# Reading a minibinder's interface with a DinB-like protein

The target is a DinB-like domain-containing protein from Portibacter.

Target sequence: MFLIGFNLDVNIFLKKPIMLRNKLIQKVQNLDIEMDQLFNELKGNSFETLNKKKDANTWSPIQILDHIILSERLSLGYCKKKLSFDPKLKTANFRTWINGRLISWSLQSPFKFKAPDVVTSDKLVAESELGLIKEKWKALRAELLAFIHNVPEKYIDKEVYKHPFGLRMSLNGMLDFYKSHFRRHRKQLRQRI

Starting minibinder: DDDFDFYFTIDDGDTKRALKYFLIMFPALLYFAANADDDDDDDDDVKAILKIFLQMARALFNR

All structures and binding changes here are computational predictions, not measurements.

## Mutant 1

Does a binder carrying p.Asp11Ile/p.Met56Leu/p.Leu60Glu outperform the starting design? No, it is predicted to bind far worse.

Originally, binder Asp11 forms a salt bridge with target Lys112, while Met56 and Leu60 rest against target Phe111. Losing a charge pair and putting glutamate beside an aromatic ring could both hurt, but the mutant cannot be placed reliably enough to tell.

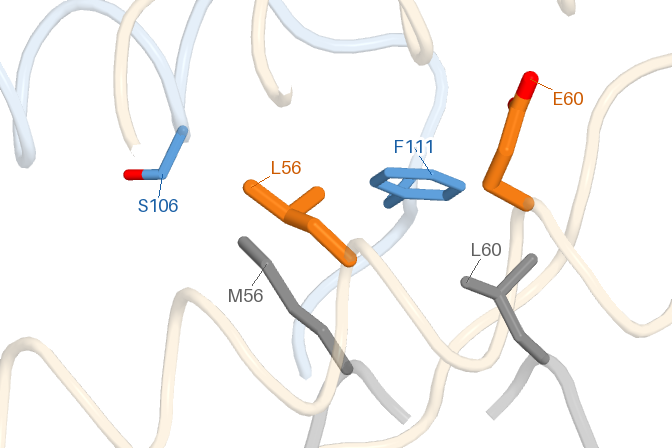
Mutations p.Met56Leu/p.Leu60Glu near target Ser106 and Phe111, with old side chains gray, new ones orange and target residues blue. Each close-up shows one of several predicted models, with close polar atoms joined by dashes; the text goes by what most predictions agree on, which may be fewer bonds.

## Mutant 2

Would you expect p.Tyr7Glu/p.Thr15Glu/p.Arg17Lys to destabilise the complex? No, predicted stability stays about the same, and the starting design remains the current lead.

Binder position 7 loses its backbone hydrogen bond to target Lys114, position 15 stays off the interface, and lysine at 17 meets target Pro110 as arginine does. These positions seem fairly tolerant.

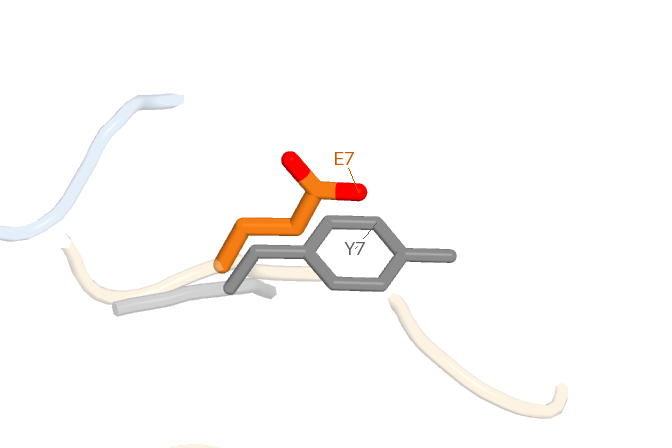
Mutation p.Tyr7Glu, with no target residue close enough to draw.

## Mutant 3

Which way does p.Phe32Val/p.Ala33Ile/p.Leu60Ile shift affinity? Upward: predicted affinity rises, and this becomes the current lead.

The binder's smaller Val32 keeps target Ile98 and adds Arg95. Its Ile33 makes no lasting contact, and its Ile60 still meets target Phe111. Binder Ala28 and Tyr31 also join the interface, so removing the bulky ring may let the first helix settle closer, though no mutation is isolated.

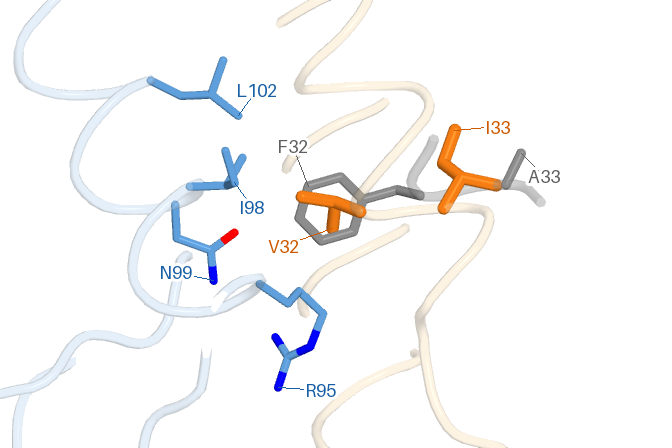
Mutations p.Phe32Val/p.Ala33Ile near target Arg95, Ile98 and Leu102.

## Mutant 4

Could you say whether p.Phe6Leu/p.Phe8His/p.Asp45Val improves or spoils binding? It is predicted to spoil it badly.

In the current lead, Phe6 touches target Phe165, and Phe8 nestles among target Phe111, Phe113 and Phe165. Binder Asp45 pairs with target Arg95 and Arg168 and hydrogen-bonds to Asn99. These contacts vanish, the valine meets target Leu167, and the binder shifts. Both aromatic and polar losses probably matter.

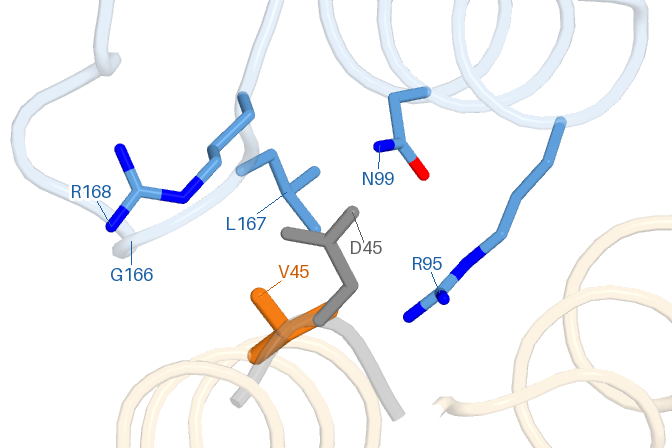
Mutation p.Asp45Val near target Arg95, Asn99, Leu167 and Arg168.

## Mutant 5

True or false: p.Phe6Met/p.Asp45Thr changes binding very little? False; predicted binding deteriorates.

Binder Met6 lets go of target Phe165, and neighbouring Phe8 loses packing too. Binder Thr45 hydrogen-bonds to the backbone of target Gly166, but a neutral hydroxyl cannot reproduce aspartate's salt bridges. Either mutation could be responsible.

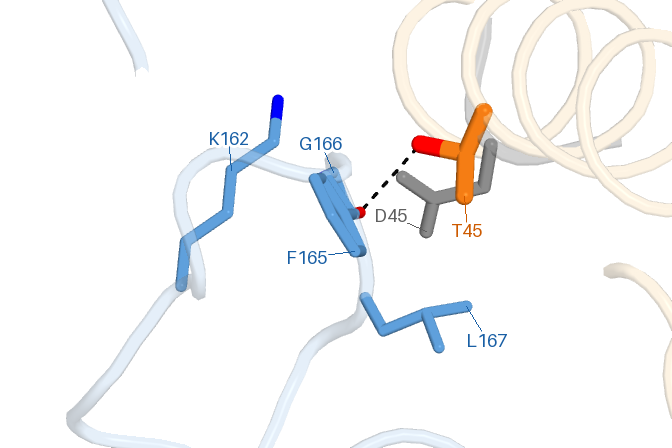
Mutation p.Asp45Thr near target Gly166 and Leu167, with the old binder overlaid on the new pose.

## Mutant 6

Does p.Phe8Met/p.Asp14Ser/p.Asp45Ala outperform the current lead? No, its modelled binding is weaker.

Binder Met8 keeps target Phe111 and Phe113 but misses Phe165, while serine at 14 preserves the contact with target Pro110. Binder Ala45 gives up aspartate's whole polar network. Positions 8 and 45 are therefore the likelier causes.

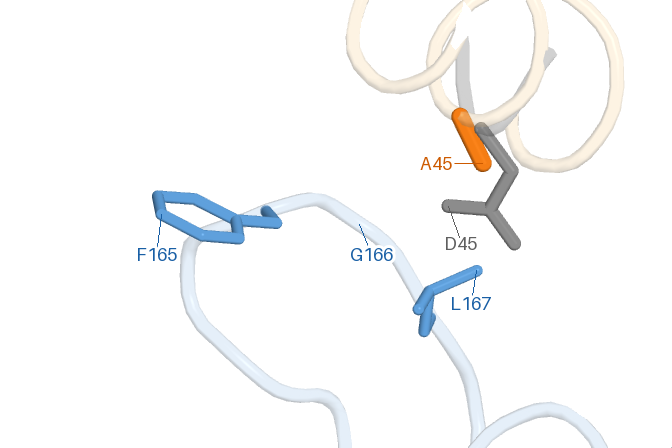
Mutation p.Asp45Ala near target Phe165, Gly166 and Leu167, with the old binder overlaid on the new pose.

## Mutant 7

Would you expect p.Asp37Gly/p.Asp43Lys/p.Leu50Lys to destabilise the complex? No, it is predicted to stabilise it, and becomes the current lead.

Binder position 37 loses a salt bridge to target Lys90, and none of the new residues steadily touches the target. Their contacts do not explain the gain. Perhaps the mutations ease repulsion within the binder's aspartate-rich stretch.

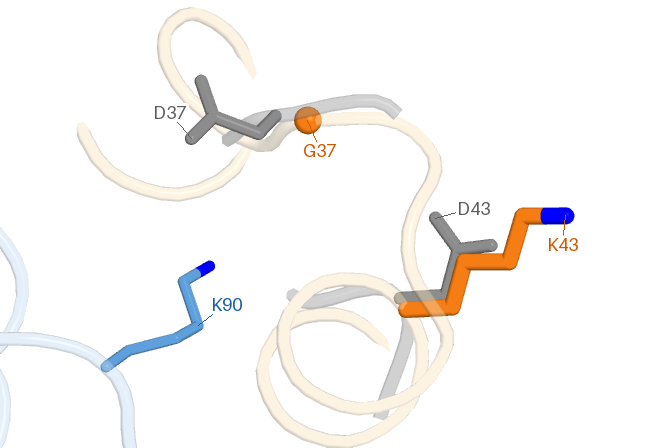
Mutations p.Asp37Gly/p.Asp43Lys with target Lys90.

## Mutant 8

In which direction does p.Asp40Glu/p.Lys43Ala move affinity? Neither: predicted affinity is about unchanged, so the current lead stays.

Both positions lie in the binder's second helix, without lasting target contacts before or after. Lysine at 43 thus seems dispensable to the preceding gain.

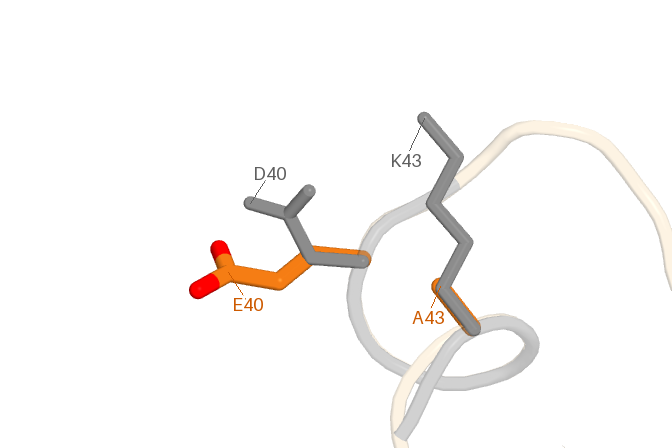
Mutations p.Asp40Glu/p.Lys43Ala, with no target residue close enough to draw.

## Mutant 9

Would you say p.Asp2Phe/p.Tyr7Glu/p.Lys43Ala tends to improve or spoil binding? It spoils predicted binding.

Binder Phe2 gains contacts with target Val118 and Pro164, but position 7 loses its packing and backbone hydrogen bond with target Lys114. Binder position 43 stays off the interface. The mutations at 7 and 43 each appear in an earlier neutral mutant, so the cost may depend on context.

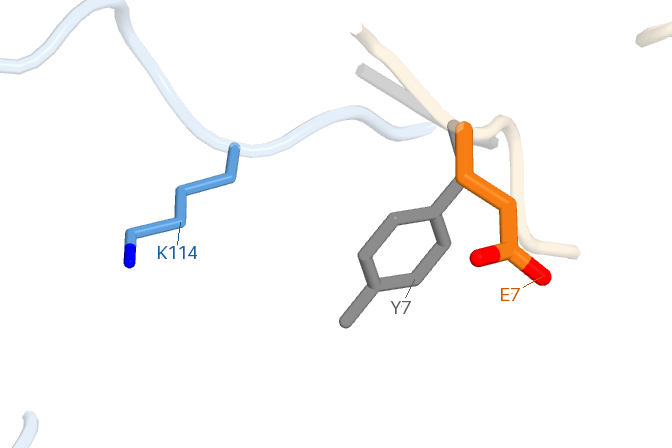
Mutation p.Tyr7Glu near target Lys114.

## Mutant 10

Is it true that p.Phe8Arg/p.Asp41Glu/p.Asp42His hardly changes binding? No, predicted binding deteriorates sharply.

Binder Arg8 leaves the target's phenylalanine cluster, plausibly a poor home for a charge. Binder Glu41 preserves the salt bridge to target Arg168. Histidine at 42 trades salt bridges with target Lys90 and Arg95 for packing and hydrogen bonds, which may suit this basic patch less.

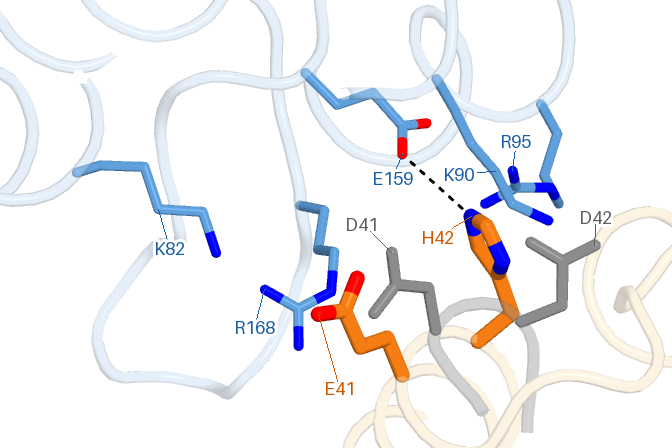
Mutations p.Asp41Glu/p.Asp42His near target Lys90, Arg95, Glu159 and Arg168.

## Mutant 11

Does p.Phe8Met/p.Asp39Asn/p.Ala59Leu outperform the current lead? No, its predicted binding falls far short.

Binder Met8 again misses target Phe165, and the neutral loop residue Asn39 loses the salt bridge to target Lys90. Binder Leu59 still touches target Phe111. The lost charge or added bulk may compound the missing ring.

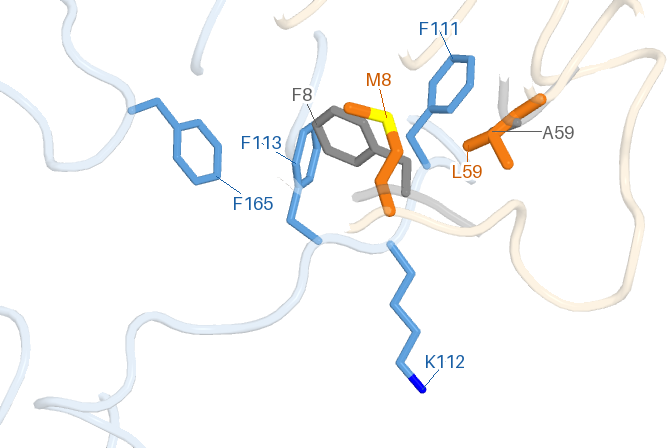
Mutations p.Phe8Met/p.Ala59Leu near target Phe111, Phe113 and Phe165.

## Mutant 12

Would you expect p.Phe8Met/p.Asp41Arg/p.Asp42Gln to destabilise the complex? Yes, it is predicted to be much less stable.

Binder Met8 once more lacks target Phe165. Binder Arg41 now faces target Arg168 with a like charge, and glutamine at 42 loses the salt bridges to target Lys90 and Arg95. This patch appears to want acidic partners.

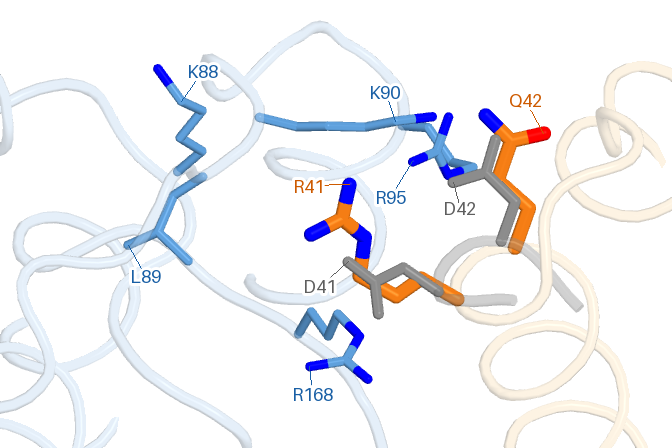
Mutations p.Asp41Arg/p.Asp42Gln near target Lys90, Arg95 and Arg168.

## Mutant 13

Which way does p.Val32Phe/p.Ile33Ala/p.Ile60Leu shift affinity? Downward: predicted affinity drops.

This reverses mutant 3, supporting that trio as a group. Binder Phe32 presses against target Arg95 and Ile98, which valine only grazes in the current lead, but binder Tyr31, Asn35 and Asp45 lose interactions with that arginine. Contacts at binder positions 33 and 60 are unchanged. The ring may gain packing at its neighbours' expense.

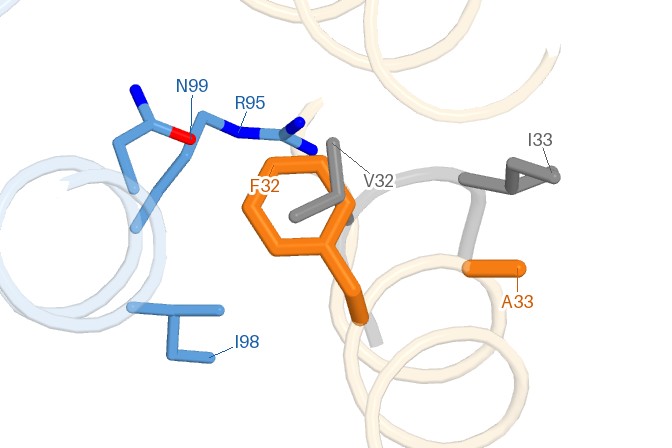
Mutations p.Val32Phe/p.Ile33Ala near target Arg95, Ile98 and Asn99.

## Mutant 14

Can you tell whether p.Asp2Phe/p.Ile49Ala improves or spoils binding? It improves predicted binding and becomes the current lead.

Binder Phe2 only brushes target Pro116, Val118 and Pro164, where aspartate has no lasting contact. Alanine at 49 gives up isoleucine's contact with target Leu102. Neither obviously explains the gain, although binder Phe4 regains target Pro116 and Phe165, which may help.

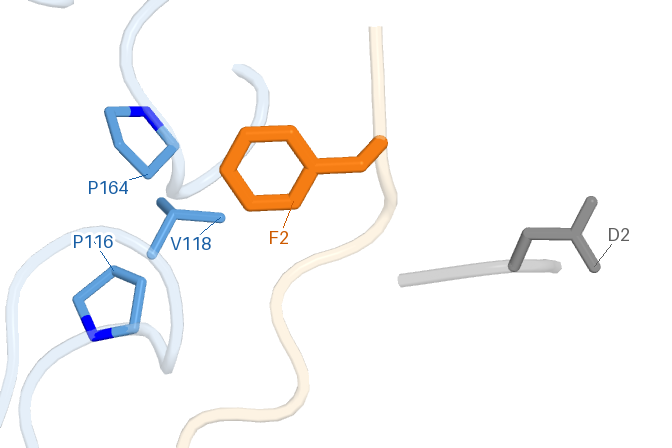
Mutation p.Asp2Phe near target Pro116, Val118 and Pro164, with the old binder overlaid on the new pose.

## Mutant 15

True or false: p.Arg17Glu/p.Met25Phe/p.Val32Ile leaves binding much the same? False; predicted binding weakens.

Binder position 17 keeps target Pro110 but loses its hydrogen bond to the backbone of target Gln108. Binder Phe25 keeps target Leu102 but loses Trp105, perhaps fitting less readily than flexible methionine. Binder Ile32 touches target Arg95 as well as Ile98, apparently without compensating.

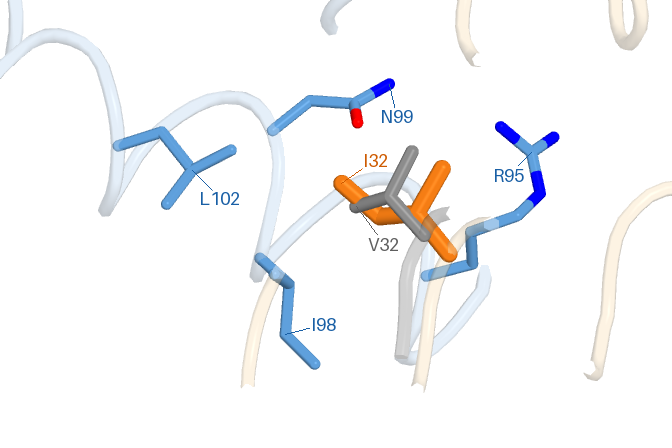
Mutation p.Val32Ile near target Arg95, Ile98 and Leu102.

## What this target wants

The best design is mutant 14, predicted to bind far better than the start. It combines p.Phe32Val/p.Ala33Ile/p.Leu60Ile, p.Asp37Gly/p.Asp43Lys/p.Leu50Lys and p.Asp2Phe/p.Ile49Ala.

Final sequence: DFDFDFYFTIDDGDTKRALKYFLIMFPALLYVIANAGDDDDDKDDVKAAKKIFLQMARAIFNR

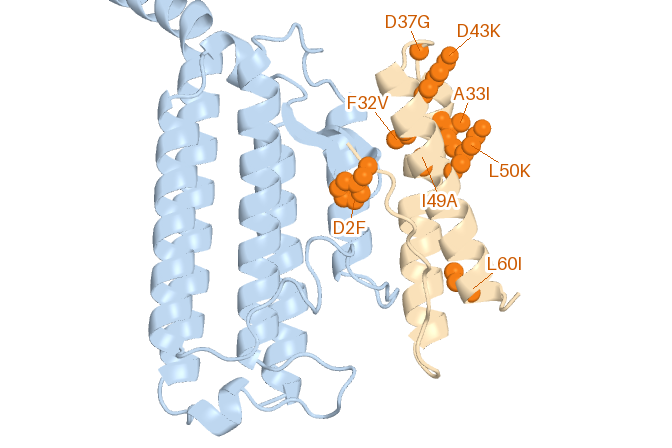
The final complex, with the target pale blue, the binder pale orange and side chains that differ from the start as orange spheres.

Because mutations always come in groups, individual preferences are inferences. The predictions favor phenylalanines at binder positions 4, 6 and especially 8, against the target's Phe111, Phe113 and Phe165 cluster. They also favor acids at binder positions 39, 41, 42 and 45, facing target Lys90, Arg95 and Arg168.

Along the binder's helices, they favor keeping Tyr21 and Met25 against target Trp105, a compact hydrophobic residue at 32 beside target Ile98, and nonpolar residues at 56 and 60 around target Phe111. They argue against replacing binder Phe8, neutralising or reversing the interface acids, and putting a charge at position 60.